# A nanobody against a Bacillales histidine phosphatase family protein

The target is a histidine phosphatase family protein from Bacillales, possibly a single domain of it: MDKIFLLRHGMRLDLEDETYWRHYARRPDDTPLSANGIKQALETAEFIKDEGIKHIFASPFFRTLQTANIIAEKLDLKVNIEYGFMEQLAEIWFSAFPEIITQEEAFEIFSNINKDYKSFVMPKFPENISKVDVFERVGKTLEHVFEHYDEPVLIVGHGASVWETTRNLWEKGRATEYPPEEYNQKMCALHKFTFQDGKWELVKSTTDHLSYIDTWS

The starting nanobody, numbered sequentially rather than by an antibody scheme: QVQLVESGGGLVQPGGSLRLSCAASGFLSDRRVMGWYRQAPGKQRELVARFISGGRTDYADSVKGRFTISGDNAKNTVYLQMNSLKPEDTAVYYCNAQLYDYRRPTEVDDYWGQGTQVTVSS

Predicted starting complex, target first:
């Protein structure tokens, strides 16, 4: 494998319509995309449609599955639900392992879920705020991806999990180098890695494909 | 730099109500904890209520059922609705923001407002 894309999910409904979300949410920790977030996912799909992506992995949260499924529809691909790419499960963010959409619900709601894929990693709760636990689990998840997939992949995750996946890719073949400072942390930011001379190079970290840029990240 | 400005404090009779506002300016991360603390004369500052992403809230036992924290993300504003006020609620109320960086382990930027006085007296 010589090409990987990392994508943070699109803009969250709970940040744009917090009052509504607080009063009516069935699963408060499992916010869907806002209208802006859906637009960002559509724009991302158009932007990457010709990149030769053959496999999509997504965190099981509703917002990451929404983002991934919009792209999967455009690319005529399936989404592999992979718990190894979940957000950081620290106690400061969650009171318990978060209540999220079930796989059965995801199969009913989303058109492009791969029903034959079995998640490799199941994270535990709680995870350390230092992100060591996230770094280790996304690293194991990446090893599984590299062992079973040779074609370009897209990974749809969150702020912490996309960053720790970036660190895992960057640090392979590098002693103590920190990832580039140009890393874009915005929602629906796209990160393109290419494998060059025994190392993953971050060749693109961008929101240039987006018409809406969040003010939260 | 984040700046927090509290408003809405004042003098109120027991059983009355007040609504505190905290307007934030500057960059606010979506990975944040916003909250209200209070400090009565001669006492340590204590948590009153905090608001965490996903809609989770924590309240001090002494205010549960009487106080409600809420937010308006479009205005970068956090509110504390205080009902059934008691003389024991008399304190300076401080807004707090803790901002977490996805890229740095354990780093948190901690910001405080100047405080707003709440006095509950007959």
């Amino acid at each position: 494998m010589d090409k990987i894309f990392l994508l943070r999910h699109g803009m969250r409904l709970d940040l744009e319509d917090e009052t509504y979300w607080r009063h009516y949410a069935r699963r408060p920790d499992d916010t869907p995309l806002s209208a802006n977030g859906i637009k960002q996912a559509l724009e991302t799909a158009e932007f990457i449609k010709d990149e030769g992506i053959k496999h999509i992995f997504a965190s099981p949260f509703f917002r990451t599955l929404q983002t991934a499924n919009i792209i999967a529809e455009k690319l005529d691909l399936k989404v592999n639900i992979e718990y190894g790419f979940m957000e950081q499960l620290a106690e400061i963010w969650f009171s318990a392992f978060p209540e999220i959409i079930t796989q059965e619900e995801a199969f009913e709601i989303f058109s492009n879920i791969n029903k034959d894929y079995k998640s490799f990693v199941m994270p535990k709760f709680p995870e350390n705020i230092s992100k060591v636990d996230v770094f280790e689990r996304v690293g194991k998840t990446l090893e599984h991806v590299f062992e079973h997939y040779d074609e370009p992949v897209l990974i749809v995750g969150h702020g912490a999990s996309v960053w720790e996946t970036t660190r895992n890719l960057w640090e392979k073949g590098r002693a103590t180098e920190y990832p580039p400072e140009e890393y874009n942390q915005k929602m629906c930011a796209l990160h393109k890695f290419t494998f060059q001379d025994g190392k993953w190079e971050l060749v693109k970290s961008t929101t240039d494909h987006l018409s809406y840029i969040d003010t939260w990240s | 730099q984040v700046q927090l400005v509290e408003s809405g404090g004042g003098l109120v009779q027991p059983g009355g109500s007040l609504r505190l506002s905290c307007a934030a300016s500057g960059f606010l991360s979506d990975r944040r904890v916003m909250g209200w603390y209070r400090q009565a004369p001669g006492k340590q500052r204590e948590l009153v209520a905090r608001f965490i992403s996903g809609g989770r809230t924590d309240y001090a036992d002494s205010v549960k059922g009487r106080f409600t924290i809420s937010g308006d993300n479009a205005k970068n504003t956090v509110y504390l609705q205080m009902n059934s006020l008691k003389p024991e609620d008399t304190a300076v109320y401080y807004c707090n923001a803790q901002l977490y960086d996805y890229r740095r382990p354990t780093e948190v930027d901690d910001y405080w407002g100047q405080g707003t006085q709440v006095t509950v007296s007959s």

All structures here are computed, and every effect on binding is a prediction, not a measurement.

## 1. Asp30 to Glu

Of the starting design and the Asp30 to Glu mutant, the better predicted binder is the mutant. This CDR1 acid keeps its salt bridges to target Arg8 and Arg12, though it loses contact with target Met187 and a backbone hydrogen bond to target Trp216. The longer side chain may reach the arginines more comfortably. The mutant becomes the incumbent.

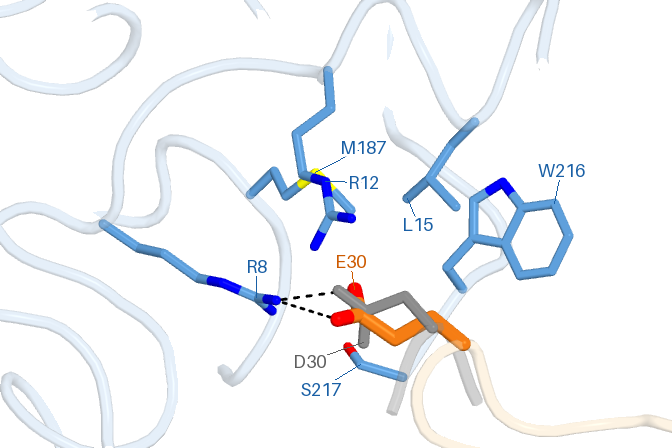
Asp30 (gray) to Glu (orange), with target residues in blue, including Arg8, Arg12 and Trp216. In every panel, a dashed line is a polar contact in that particular model; the text goes by what most predictions agree on, which may be fewer bonds.

## 2. Ser29 to Lys

With Ser29 to Lys, the binder is predicted to hold the target far less firmly. The CDR1 serine only grazes target Trp216, and the mutant has no reliable pose. So faint a contact does not explain the drop. Ser29 stays.

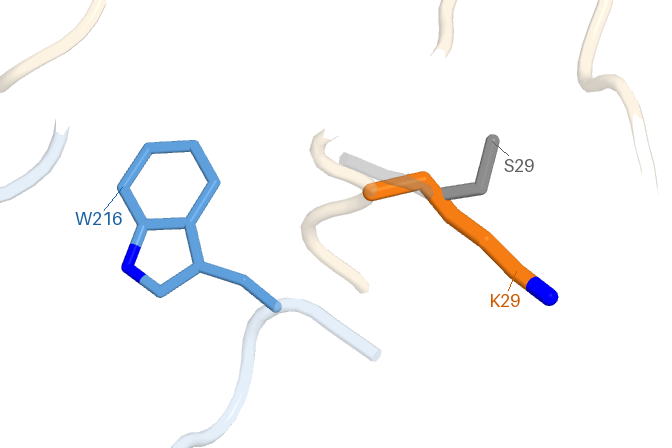
Ser29 to Lys, beside target Trp216.

## 3. Asp101 to Glu

Replacing Asp101 with Glu leaves predicted binding about level with the incumbent's. The CDR3 aspartate brushes target Gln185; glutamate also brushes target Lys131, without forming a salt bridge. Length seems to matter little here, and Asp101 stays.

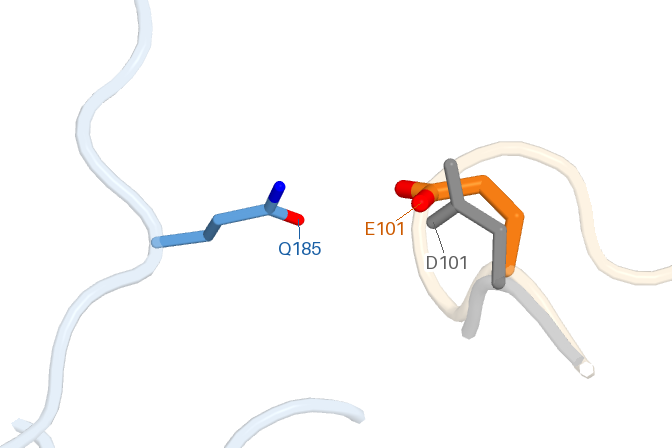
Asp101 to Glu, near target Gln185.

## 4. Tyr100 to Lys

The Tyr100 to Lys mutant is a severely impaired binder by prediction. The CDR3 tyrosine rests against target Ile92, Trp93 and Ile129, whereas lysine yields no dependable pose. A flexible, charged chain is probably a poor substitute for a ring on this hydrophobic patch. Tyr100 stays.

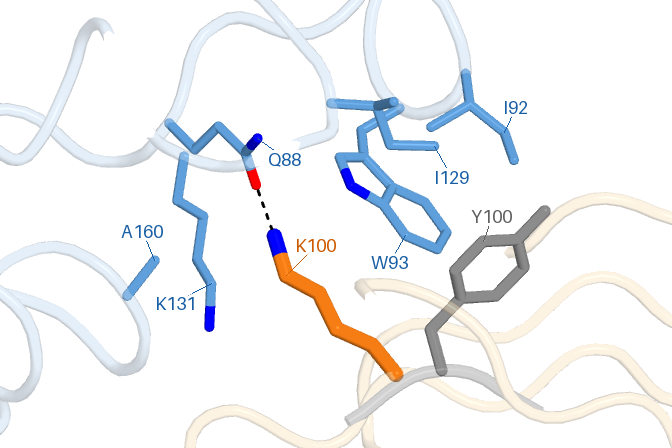
Tyr100 to Lys, with target Ile92, Trp93 and Ile129.

## 5. Leu28 to Val

Between the incumbent and the Leu28 to Val mutant, the prediction favors the incumbent. Leucine lightly touches target Trp216, while valine makes no lasting contact. The pose shifts, and binder Phe27 also leaves that tryptophan. Leu28, which stays, may help shape CDR1.

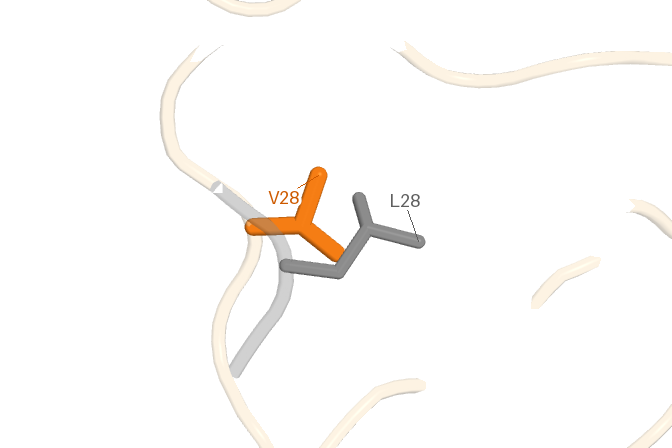
Leu28 to Val, with the old binder laid onto the new pose and no target residue close enough to draw.

## 6. Ser29 to Arg

With Ser29 to Arg, the modelled hold on the target is firmer. Arginine, like serine, only skims target Trp216, but binder Arg32 now meets that ring and binder Phe51 meets target Arg22. The benefit may be indirect; positive charge alone cannot explain it, given the lysine result. Arg29 is carried forward.

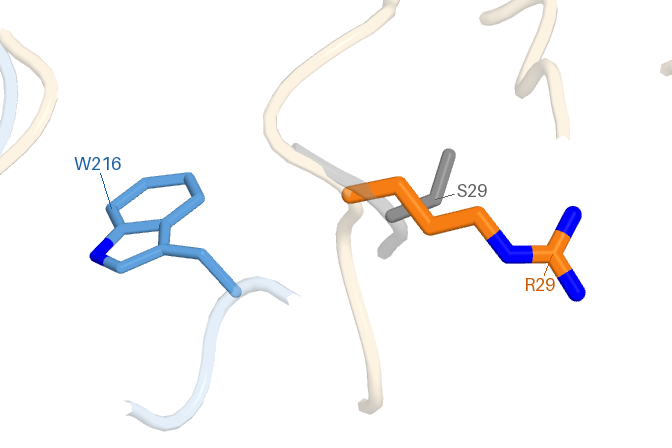
Ser29 to Arg, beside target Trp216.

## 7. Thr106 to Asp

Changing Thr106 to Asp raises predicted binding above the incumbent's. The CDR3 threonine lies against target Ile129 and Ser130, which aspartate scarcely reaches, so local contacts do not explain the gain. Elsewhere, binder Arg29 picks up target Ser217 and binder Ser53 picks up target Trp93. Asp106 is kept.

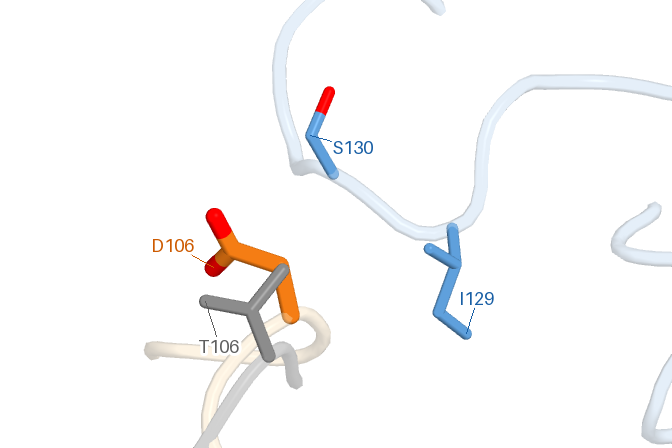
Thr106 to Asp, with target Ile129 and Ser130.

## 8. Leu28 to Arg, Ser53 to Val and Arg103 to Gly

The mutant combining Leu28 to Arg, Ser53 to Val and Arg103 to Gly is a far poorer predicted binder, with no trustworthy pose. In the incumbent, Leu28 leans on target Trp216, Ser53 in CDR2 touches target Trp93, and Arg103 in CDR3 lies along target Trp163 and hydrogen-bonds to target Gln185. Glycine removes that last side chain entirely, but no single replacement can be blamed. None is kept.

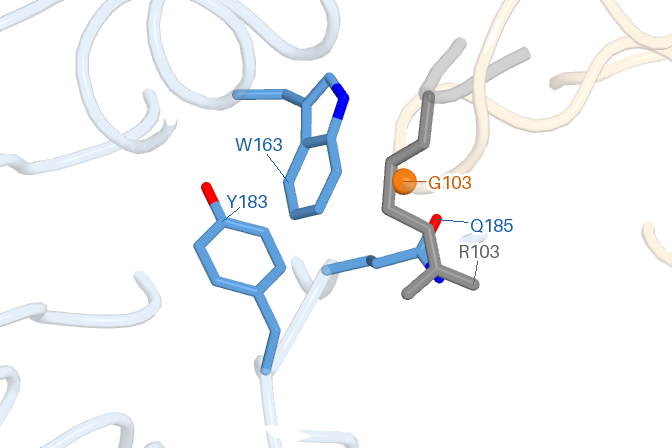
Arg103 to Gly, with target Trp163, Tyr183 and Gln185.

## 9. Tyr102 to Thr

Set against the Tyr102 to Thr mutant, the incumbent is expected to bind better. The CDR3 tyrosine spans target Gly159, Ala160, Trp163 and Gln185, hydrogen-bonding to the glutamine's backbone. Threonine retains only Gly159 and Ala160, apparently too short to fill the site. Tyr102 stays.

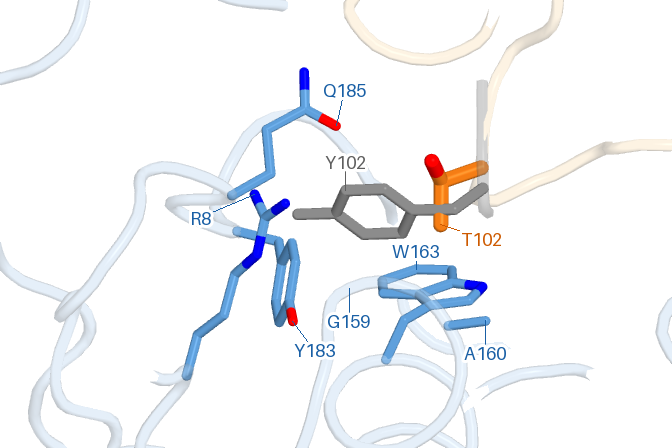
Tyr102 to Thr, with target Gly159, Ala160, Trp163 and Gln185.

## 10. Arg103 to Met

With Arg103 to Met, the binder's predicted grip weakens. Methionine still meets target Trp163 and Gln185 and adds target Tyr183, but loses arginine's hydrogen bond to Gln185. In this background, the added nonpolar contact may not repay that loss. Arg103 stays.

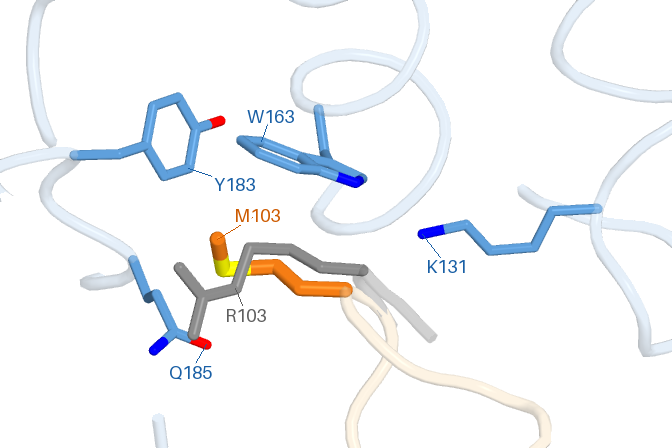
Arg103 to Met, with target Trp163, Tyr183 and Gln185.

## 11. Ser53 to Lys

Replacing Ser53 with Lys sends predicted binding sharply down. Serine sits against target Trp93, whereas lysine brings its positive charge close to target Arg12. Repulsion is a likely cause, and binder Arg32 also loses its salt bridge to target Glu18. Ser53 stays.

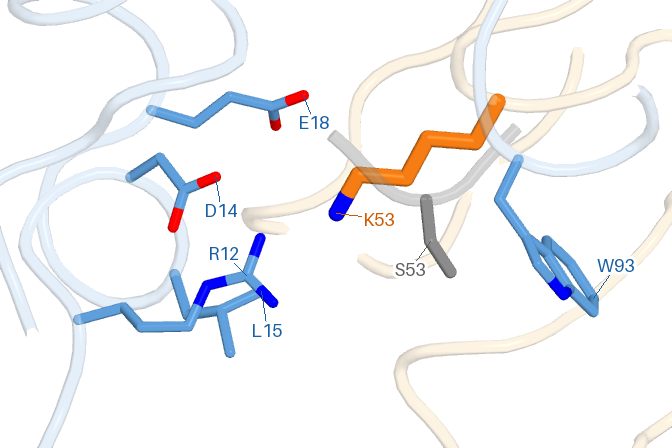
Ser53 to Lys, with target Arg12, Glu18 and Trp93.

## 12. Glu30 to Trp

The Glu30 to Trp mutant is predicted to be a greatly impaired binder, and no convincing pose emerges. Glutamate pairs with target Arg8 and Arg12 while nestling against target Leu15 and Trp216. A bulky, neutral ring cannot form those salt bridges and may crowd the site. Glu30 stays.

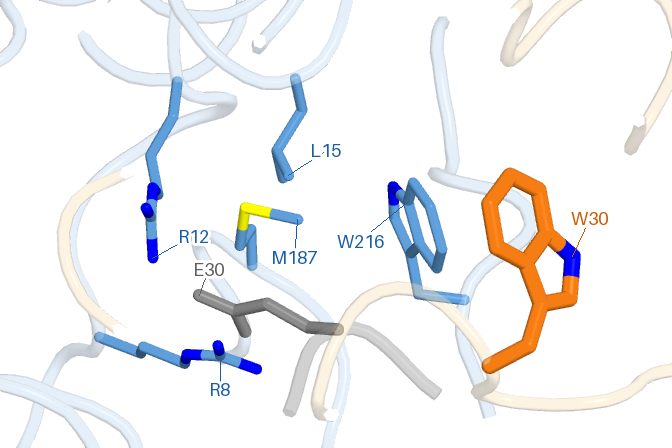
Glu30 to Trp, with the mutant laid onto the incumbent's pose, showing target Arg8, Arg12 and Trp216.

## 13. Gly55 to Trp

Neither the incumbent nor the Gly55 to Trp mutant is the clearly better predicted binder. The CDR2 glycine just reaches target Glu18 and Arg22; tryptophan settles against target Pro28, while binder Arg32 loses its salt bridge to target Glu18. There seems to be room for bulk, but no net reward. Gly55 stays.

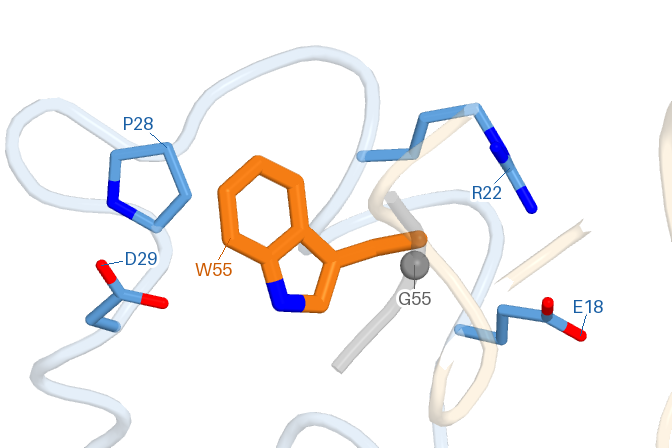
Gly55 to Trp, with target Glu18, Arg22, Pro28 and Asp29.

## 14. Leu28 to Ser, Phe51 to His and Gly55 to Glu

With Leu28 to Ser, Phe51 to His and Gly55 to Glu together, the binder is expected to hold less firmly. Ser28 loses leucine's close fit to target Trp216 and its backbone hydrogen bond to target Ser217. In CDR2, His51 gives up phenylalanine's contact with target Glu18, and Glu55 brings negative charge near target Asp29. Any of these could contribute, and none is kept.

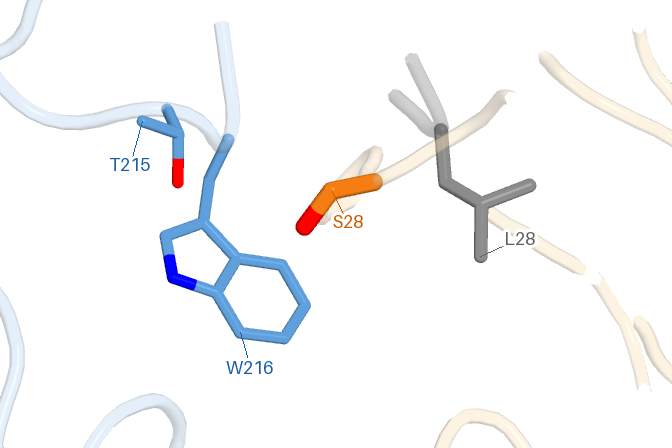
Leu28 to Ser, with target Thr215 and Trp216.

## 15. Phe51 to Gly, Gly55 to Arg and Arg103 to Met

Combining Phe51 to Gly, Gly55 to Arg and Arg103 to Met lifts predicted binding above the incumbent's. Gly51 loses the contact with target Glu18. Arg55 forms salt bridges with target Asp14 and Asp29, despite lying near target Arg12. Met103 lacks arginine's hydrogen bond but covers target Trp163, Pro180, Tyr183 and Gln185. Since Met103 alone fared worse, the gain presumably needs one or both CDR2 replacements. The new salt bridges are a plausible but unisolated cause. All three replacements are kept.

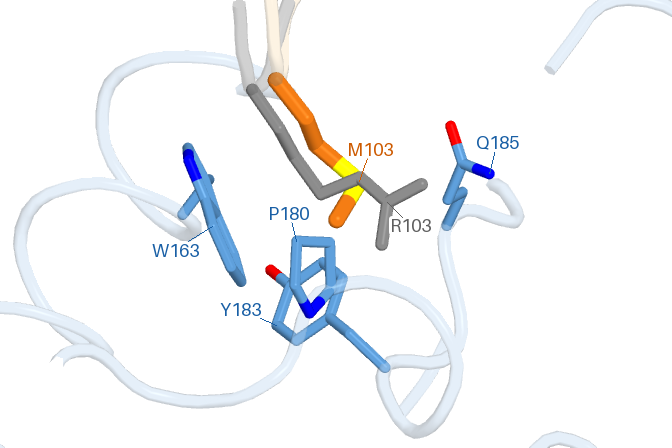
Arg103 to Met, with target Trp163, Pro180, Tyr183 and Gln185.

## The best design

This last mutant is the best overall, with a confidently modelled interface and far better predicted binding than the start. It carries Arg29, Glu30, Gly51, Arg55, Met103 and Asp106.

Its sequence: QVQLVESGGGLVQPGGSLRLSCAASGFLRERRVMGWYRQAPGKQRELVARGISGRRTDYADSVKGRFTISGDNAKNTVYLQMNSLKPEDTAVYYCNAQLYDYMRPDEVDDYWGQGTQVTVSS

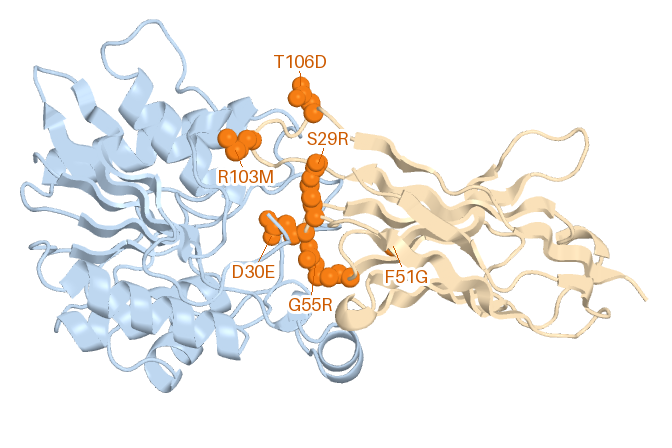
The final complex, with the target pale blue, the binder pale orange and side chains that differ from the start as orange spheres.

## What this target wants

The predictions favor an acid at binder position 30, preferably glutamate, facing target Arg8 and Arg12. They favor aromatic residues in CDR3: Tyr100 against target Ile92 and Trp93, and Tyr102 reaching across target Gly159 and Ala160 to Trp163 and Gln185. Binder position 103 appears to need a long side chain along target Trp163, with methionine favored only alongside the CDR2 changes. Arginine at binder position 55 plausibly suits target Asp14 and Asp29, though it was never tested alone.

Binder Leu28, Arg29 and Asp106 are also favored, for less evident reasons. The predictions argue against lysine at binder positions 29, 53 and 100, tryptophan at 30, valine at 28 and threonine at 102, and more tentatively against an acid at 55.